# Side-chain changes in a minibinder for a TraR/DksA family regulator

The starting design is a helical minibinder of 65 residues, modelled with its second and third helices lying against a TraR/DksA family transcriptional regulator from Myxococcia. All structures and reported effects on binding come from computation, not from experiment.

Target sequence: MTEALDTTSLVATLKGQLAVLEARLERIQRHQQNASTEPSHDWIERAAERSNDEVVEALAPKTIREIAAVKRALERLDAGDGLLCEGCDEPIDPRRLAILPEATTCAKCAI

Starting design: SRRSAKEIIEEAFRLVREGGSIEALKEAYELLEDAAENVDDDIEEGAFEKAIDTVIDYFLDRLPD

Structure prediction before any mutation:
């Protein structure tokens, strides 16, 4: 009765995710630019800024990796391979794709 | 016994709702990241990743400037 994910719906979801992630990366990059140009003079405020800057610095590479994963998934869907695991060529669990549309590997191959 | 993915996500979102501070959001982010790194279930991994996305946006909204 319930079918596998519709690829048209999956593509639409991924394109929406891509837009969100690209906007997030822009916000992260803006924060990194502002932090480097005029840090606070107050030592307590500077300690808080440094702690937040460390989190933001970790988010940038994570966001870049997520964008690459979404773009890769869209590329594979366009080629007709988007429902298959890159690692083992078995179908990716539809429940995994429902929650993680950008998955290109099954959980075992995702390492 | 080990906490379920649902319990961990609820804890993270409680920190967001009740704290609302950037420190609470940072704590929620770190809790979810640690959980996502240690899960071996496909569905739970996806649930953690979605929760992380929500917390990241709230954290960025609370940054100065």
């Amino acid at each position: 009765m319930t079918e596998a994910l519709d690829t048209t719906s999956l593509v639409a979801t991924l394109k929406g995710q891509l837009a969100v992630l690209e906007a997030r990366l822009e916000r992260i990059q803006r924060h990194q630019q502002n932090a480097s140009t005029e840090p606070s003079h107050d030592w307590i405020e500077r300690a808080a800024e440094r702690s937040n800057d460390e989190v933001v610095e970790a988010l940038a590479p994570k966001t870049i990796r997520e964008i690459a994963a979404v773009k890769r998934a869209l590329e594979r869907l366009d080629a007709g391979d988007g429902l298959l695991c890159e690692g083992c060529d078995e179908p990716i669990d539809p429940r995994r794709l429902a929650i993680l549309p950008e998955a290109t590997t099954c959980a075992k191959c995702a390492i | 016994s080990r906490r379920s993915a649902k319990e961990i996500i609820e804890e993270a979102f409680r920190l967001v709702r009740e704290g609302g501070s950037i420190e609470a959001l940072k704590e929620a982010y770190e809790l979810l990241e640690d959980a996502a790194e240690n899960v071996d279930d496909d569905i739970e991994e996806g649930a953690f990743e979605k929760a992380i996305d929500t917390v990241i946006d709230y954290f960025l909204d609370r940054l100065p400037d």

From helix 2, the binder's Lys26 and Tyr29 rest on target Val55 and Leu59 respectively, and Glu33 pairs with target Lys62. Helix 3 runs from Asp42, beside target Arg96, to Ile56, Phe59 and Leu60, which between them cover target Arg24, Ile28, Val55, Val56 and Leu59. In the terminal loop, binder Leu63 meets target His31. Each trial makes one mutation in the parent, meaning the best design so far.

1. With D57E, the binder is predicted to hold the target more firmly. Both Asp and Glu at this helix 3 position form a salt bridge with target Arg24, while binder Ile22 and Lys50 lose their packing contacts. The longer side chain may sit more comfortably in the helix, but the contacts do not explain the gain. The mutation is carried forward.

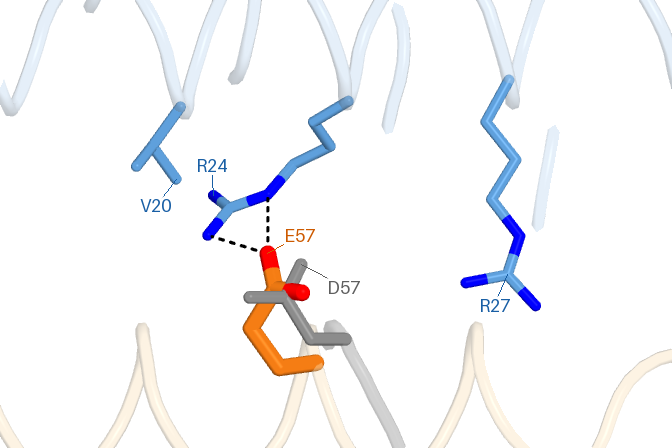
D57E with target Val20, Arg24 and Arg27; in the close-ups the old side chain is gray, the new one orange and target residues blue. In every panel, a dashed line is a polar contact in that particular model; the text follows the consensus of the predictions, so the two can differ.

2. L60E makes the binder bind far worse in the model. In the parent, Leu60 of helix 3 packs against target Arg24, Arg27 and Ile28, and its backbone hydrogen-bonds to Arg27. The Glu variant cannot be placed reliably on the target. Despite the two arginines, this site appears to need a nonpolar partner for their aliphatic stems and for Ile28. Leu60 stays.

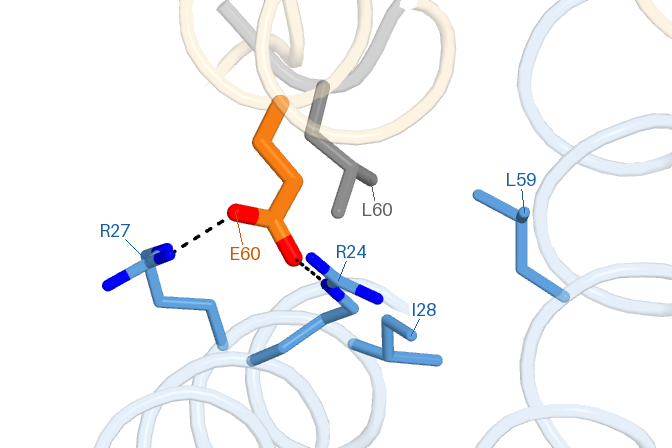
L60E beside target Arg24, Arg27, Ile28 and Leu59.

3. After E49R, the predicted affinity for the target is higher. Glu49 in helix 3 pairs with target Lys62 but also lies near the like charge of target Glu66. Arg49 instead packs against target Leu100 and forms a salt bridge with Glu102. Trading a mixed electrostatic setting for a complementary one probably accounts for the gain, and Arg49 joins the parent.

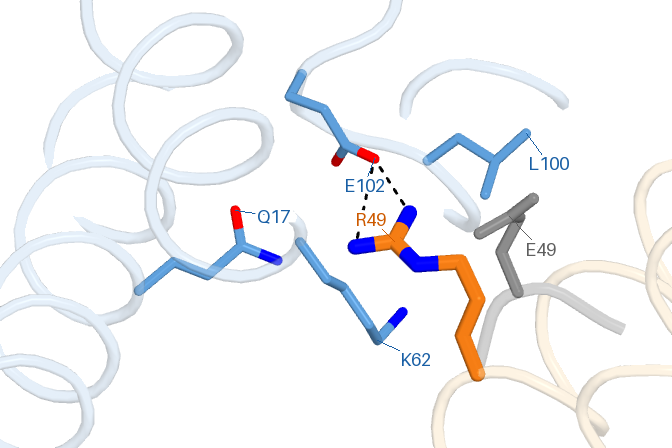
E49R with target Gln17, Lys62, Leu100 and Glu102.

4. The next mutation is D53Q, and the result is a far looser predicted binder than the parent. Binder Asp53, in helix 3, forms a salt bridge with target Arg24 while lying close to target Glu66. Gln removes that repulsion and hydrogen-bonds to both, but gives up the ion pair, and binder Arg49 also loses its bridge to target Glu102. The charge pairs seem worth more than the relief, so Asp53 is retained.

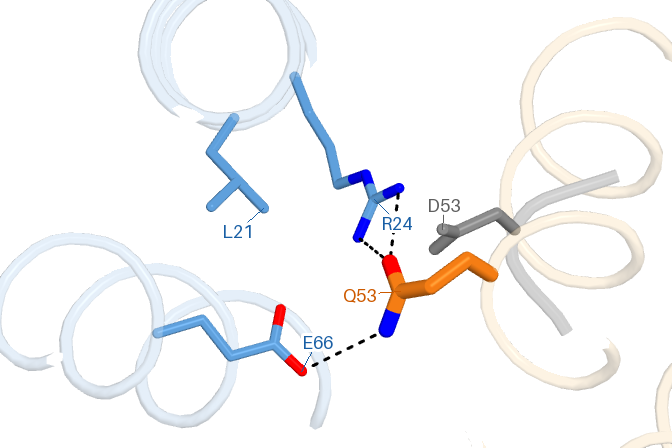
D53Q among target Leu21, Arg24 and Glu66.

5. The binder is altered by F59L, and its modelled grip is thereby tightened. Phe59 of helix 3 lies against target Asn52, Val55, Val56 and makes a broad contact, whereas Leu only grazes Val55. Binder Leu63, however, now reaches target Val56. The smaller side chain may let its neighbours settle closer to the target. The parent takes Leu59.

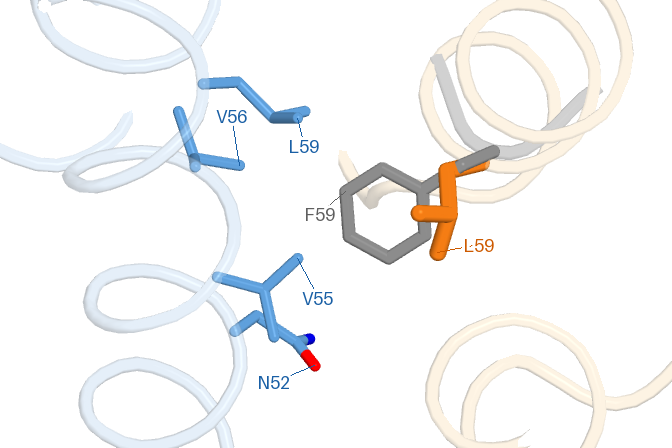
F59L facing target Asn52, Val55, Val56 and Leu59.

6. With E45P, the binder is expected to hold the target far less firmly. Glu45, early in helix 3, packs against target Leu100, and the Pro variant has no dependable bound arrangement. Proline lacks an amide hydrogen and restricts the backbone, so it may distort this end of the helix. The parent is unchanged.

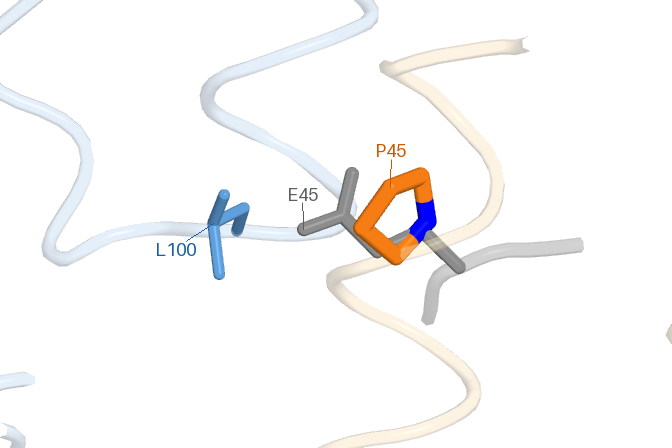
E45P next to target Leu100.

7. E33D makes the binder bind about the same in the model. Glu33 in helix 2 forms a salt bridge with target Lys62, while the shorter Asp keeps no lasting contact. Elsewhere, binder Asp65 gains a backbone hydrogen bond to target Asn34. The lost bridge is apparently either minor or compensated. Glu33 remains.

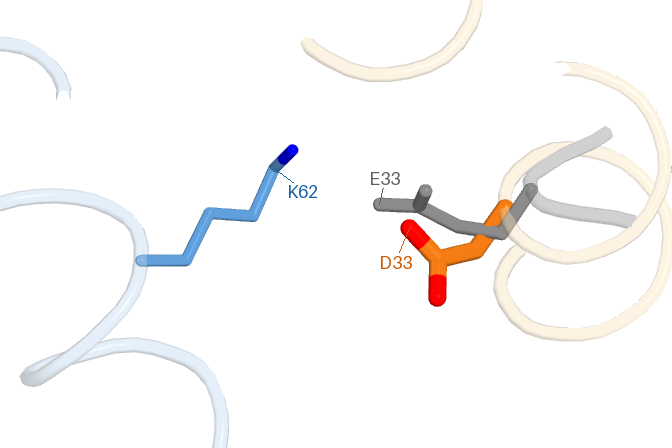
E33D with target Lys62.

8. After E57R, the computed affinity is higher. In the parent, Glu57 bridges target Arg24 and Arg27, whereas Arg57 has no persistent target contact. Target Arg27 exchanges its salt bridge with binder Asp61 for one with Asp65 and gains a backbone hydrogen bond with binder Leu63, while Asp65 also makes a backbone hydrogen bond with target Asn34. The benefit may be indirect, through a reseated terminal loop, and position 57 evidently need not be acidic. Arg57 is adopted.

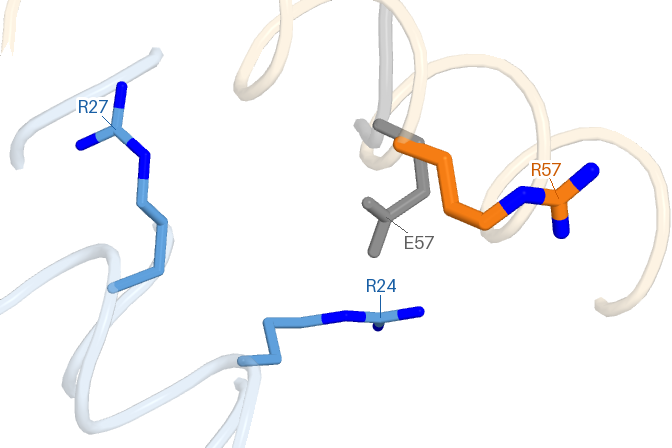
E57R near target Arg24 and Arg27.

9. E30F is evaluated next, and gives a looser predicted binder than the parent. Glu30 in helix 2 packs against target Val55, but Phe does not maintain a contact. Binder Tyr29 also leaves Val55, and binder Leu60 no longer packs against target Arg27. A nonpolar ring might seem suited to a valine, yet here it appears to disturb the existing fit. Glu30 is kept.

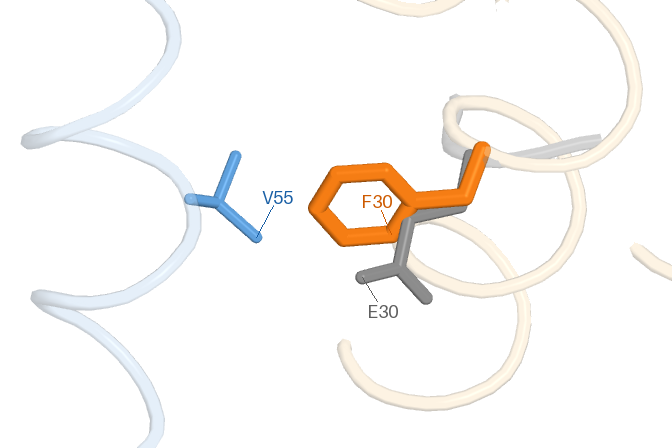
E30F beside target Val55.

10. The binder is altered by L63F, which greatly loosens its modelled grip. Leu63, in the terminal loop, packs against target His31 and Val56 and makes a backbone hydrogen bond with Arg27. Phe keeps the packing and adds target Asn52, but loses the hydrogen bond. Binder Tyr29 and Glu30 come away from target Val55, and binder Ile56 from target Lys62. The ring probably shifts the whole binder, at a cost that new contacts by its Glu33 and Asp61 do not repay. Leu63 stays.

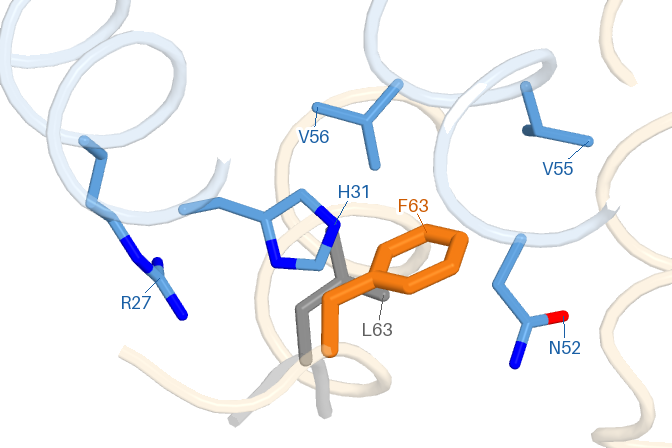
L63F with target Arg27, His31, Asn52, Val55 and Val56.

11. With L63D, the binder is predicted to hold the target far less firmly. No trustworthy complex emerges once a short, charged side chain replaces the leucine against target His31 and Val56. Together with the Phe result, this suggests that the site needs both nonpolar character and a leucine-like shape. The mutation is discarded.

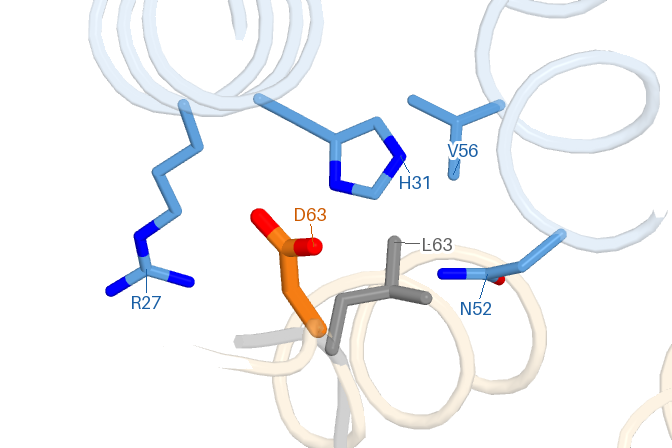
L63D with target Arg27, His31, Asn52 and Val56.

12. I43Y leaves predicted binding about as it was. Near the start of helix 3, both Ile and Tyr only brush target Ile99, and no other contact changes. The position seems too peripheral for a larger side chain to matter, and the parent keeps Ile43.

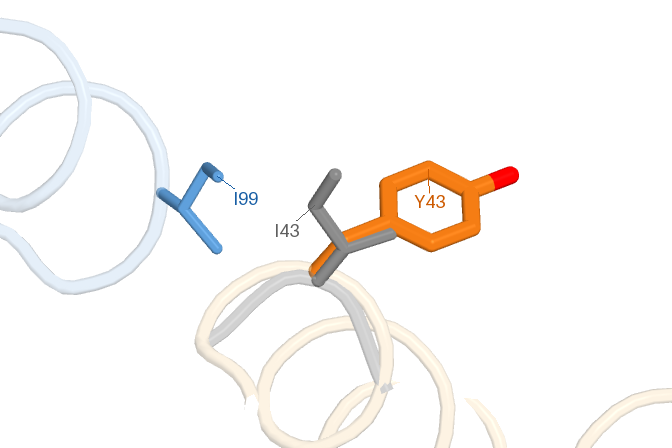
I43Y next to target Ile99.

13. After L59V, the computed affinity is far lower. Binder Leu59 lightly touches target Val55, Val56 and Leu59, while Val packs against Val55 alone. Binder Tyr29 and Glu30 lose their hold on Val55, although binder Ile22 and Leu63 reach target Asn52. Since Leu also outperforms Phe, an intermediate size seems best, and the β-branching of valine may suit the helix poorly. Leu59 is retained.

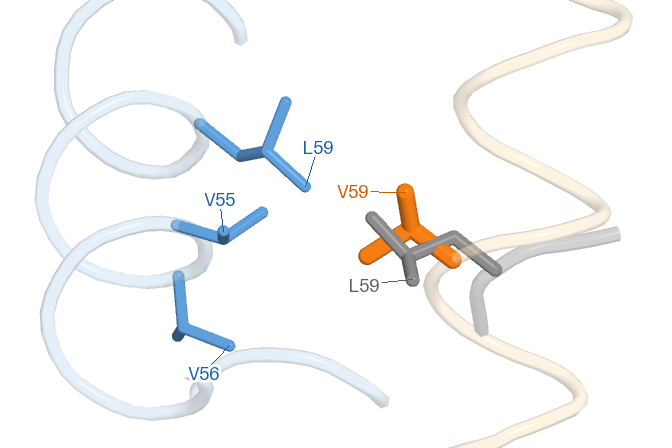
L59V facing target Val55, Val56 and Leu59.

14. The mutation under test is E45M, and the variant is predicted to bind about as tightly as the parent. Met makes only a glancing contact with target Leu100, against which Glu packs. The charge thus seems dispensable, which supports a backbone explanation for the earlier proline result. Glu45 remains.

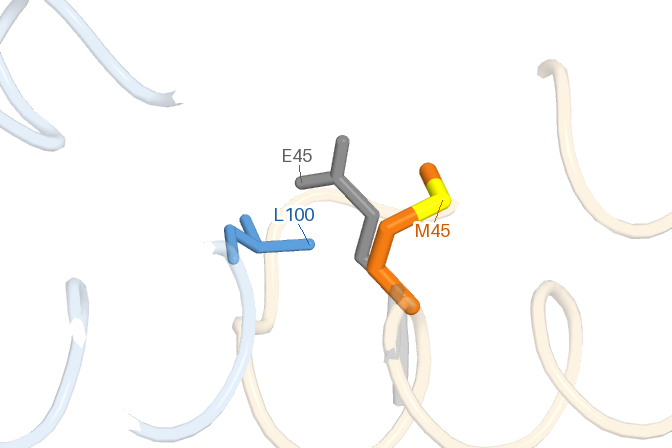
E45M beside target Leu100.

15. The binder is altered by L60S, and its predicted grip is much loosened. Ser is too small to reproduce the packing of leucine against target Arg24, Arg27 and Ile28, and the model finds no convincing placement. A neutral polar residue fails here as a charged one does, pointing to lost nonpolar bulk as the shared cause. Leu60 again stays.

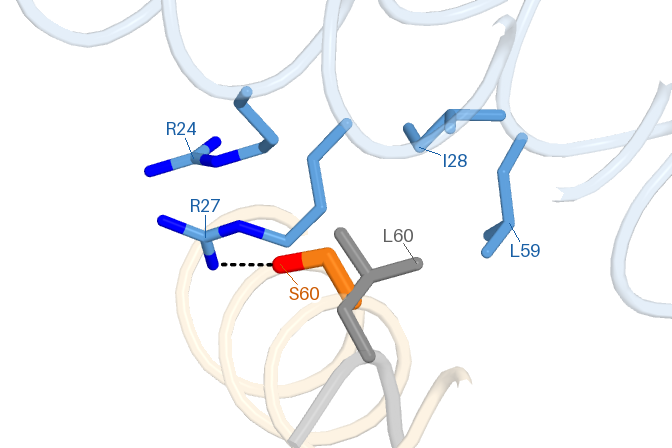
L60S with target Arg24, Arg27, Ile28 and Leu59.

16. With P64F, the binder is expected to hold the target less firmly. Pro64 in the terminal loop packs against target His31 and makes a backbone hydrogen bond with it. Phe spreads over target Arg27, Ile28 and His31, but that bond disappears, and binder Leu63 loses its contacts with Arg27 and His31. Binder Ile56 also leaves target Lys62. The ring seems to win its surface by displacing its neighbours, and it is not adopted.

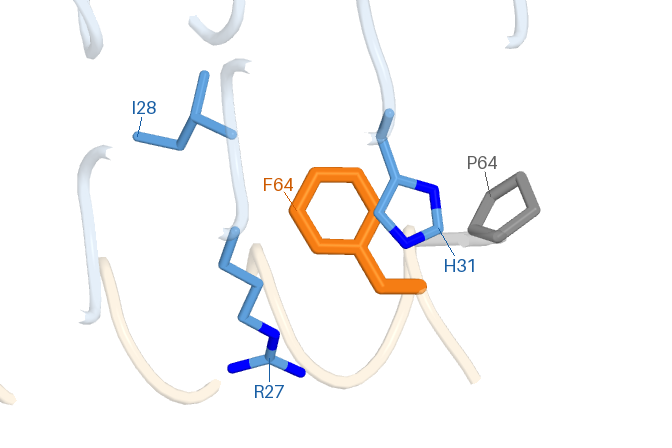
P64F against target Arg27, Ile28 and His31.

17. L59P makes the binder bind far worse in the model. The light contacts of leucine with target Val55, Val56 and Leu59 give way to a complex that cannot be modelled with confidence. Proline probably disrupts helix 3 immediately before the sensitive Leu60. The parent is unchanged.

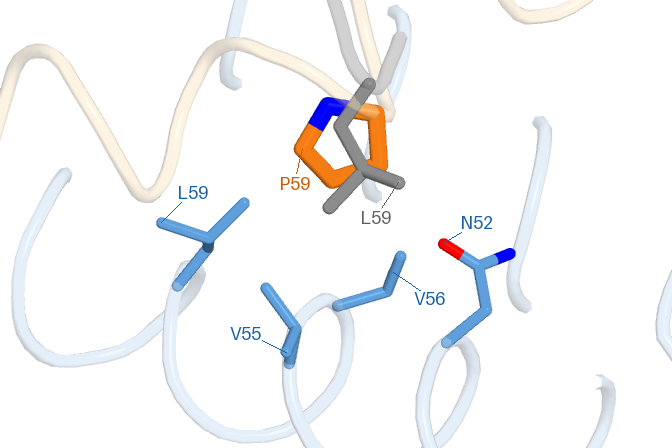
L59P facing target Asn52, Val55, Val56 and Leu59.

18. After P64A, the predicted affinity is about the same. Ala gives up target His31 and just reaches Arg27. Binder Asp61 replaces Asp65 as the salt-bridge partner of Arg27, and the backbone hydrogen bonds of binder Leu63 and Asp65 are lost. These polar loop contacts therefore look replaceable, which weakens them as an explanation for E57R and suggests that bulk is the difficulty with Phe64. Pro64 is kept.

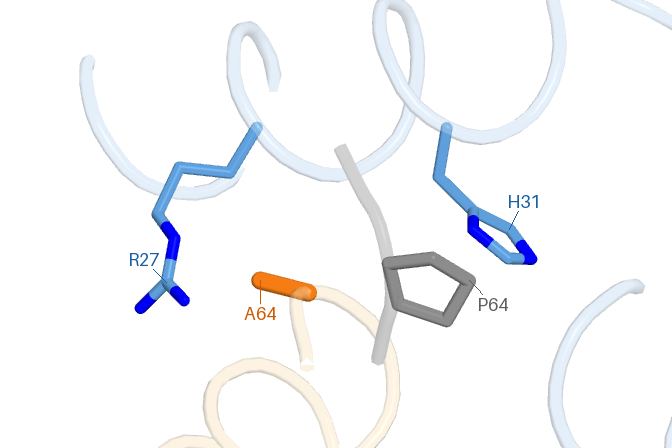
P64A near target Arg27 and His31.

19. The mutation evaluated is D42Q, and the result is a looser predicted binder than the parent. Asp42, at the start of helix 3, packs against target Arg96 and forms a salt bridge with it. Gln preserves the packing but offers only a neutral hydrogen bond. As no other contact changes, the lost charge is the likely cause. Asp42 is retained.

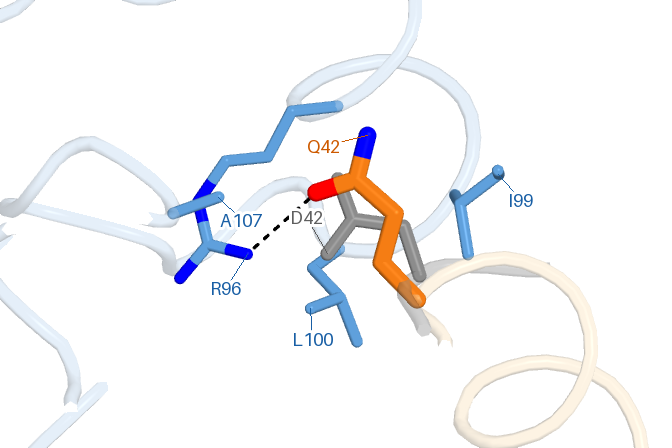
D42Q with target Arg96, Ile99, Leu100 and Ala107.

The best design overall is the one reached in trial 8. It differs from the start by E49R, D57R (by way of Glu) and F59L, has a confidently modelled interface and is predicted to bind far better than the starting design.

Final design: SRRSAKEIIEEAFRLVREGGSIEALKEAYELLEDAAENVDDDIEEGAFRKAIDTVIRYLLDRLPD

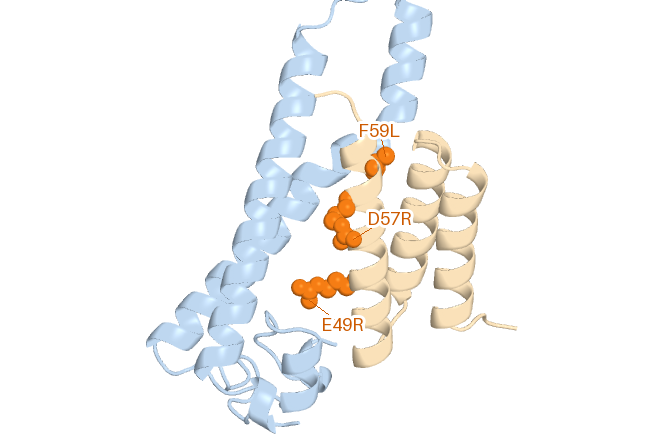
The whole final complex, with the target pale blue, the binder pale orange and the side chains that differ from the start as orange spheres.

For this target, the predictions favor a leucine-rich end to helix 3 and its following loop. Binder position 60 needs nonpolar bulk against target Arg24, Arg27 and Ile28. Position 63 prefers Leu against target His31 and Val56, and position 59 prefers Leu to either Phe or Val. Binder Lys26, Tyr29 and Ile56 extend the interface over target Val55 and Leu59, although they remain untested.

Further along helix 3, the predictions favor specific charge pairs: acids at binder positions 42 and 53 for target Arg96 and Arg24, and Arg at 49 for target Glu102. Arg is also preferred at 57, without a direct contact. Positions 33, 43, 45 and 64 each tolerate a substitution. The changes to avoid are polar residues at 60, Asp at 63, neutralizing 42 or 53, proline at 45 or 59, and Phe at 30, 63 or 64, where the added bulk appears to cost more than it contributes.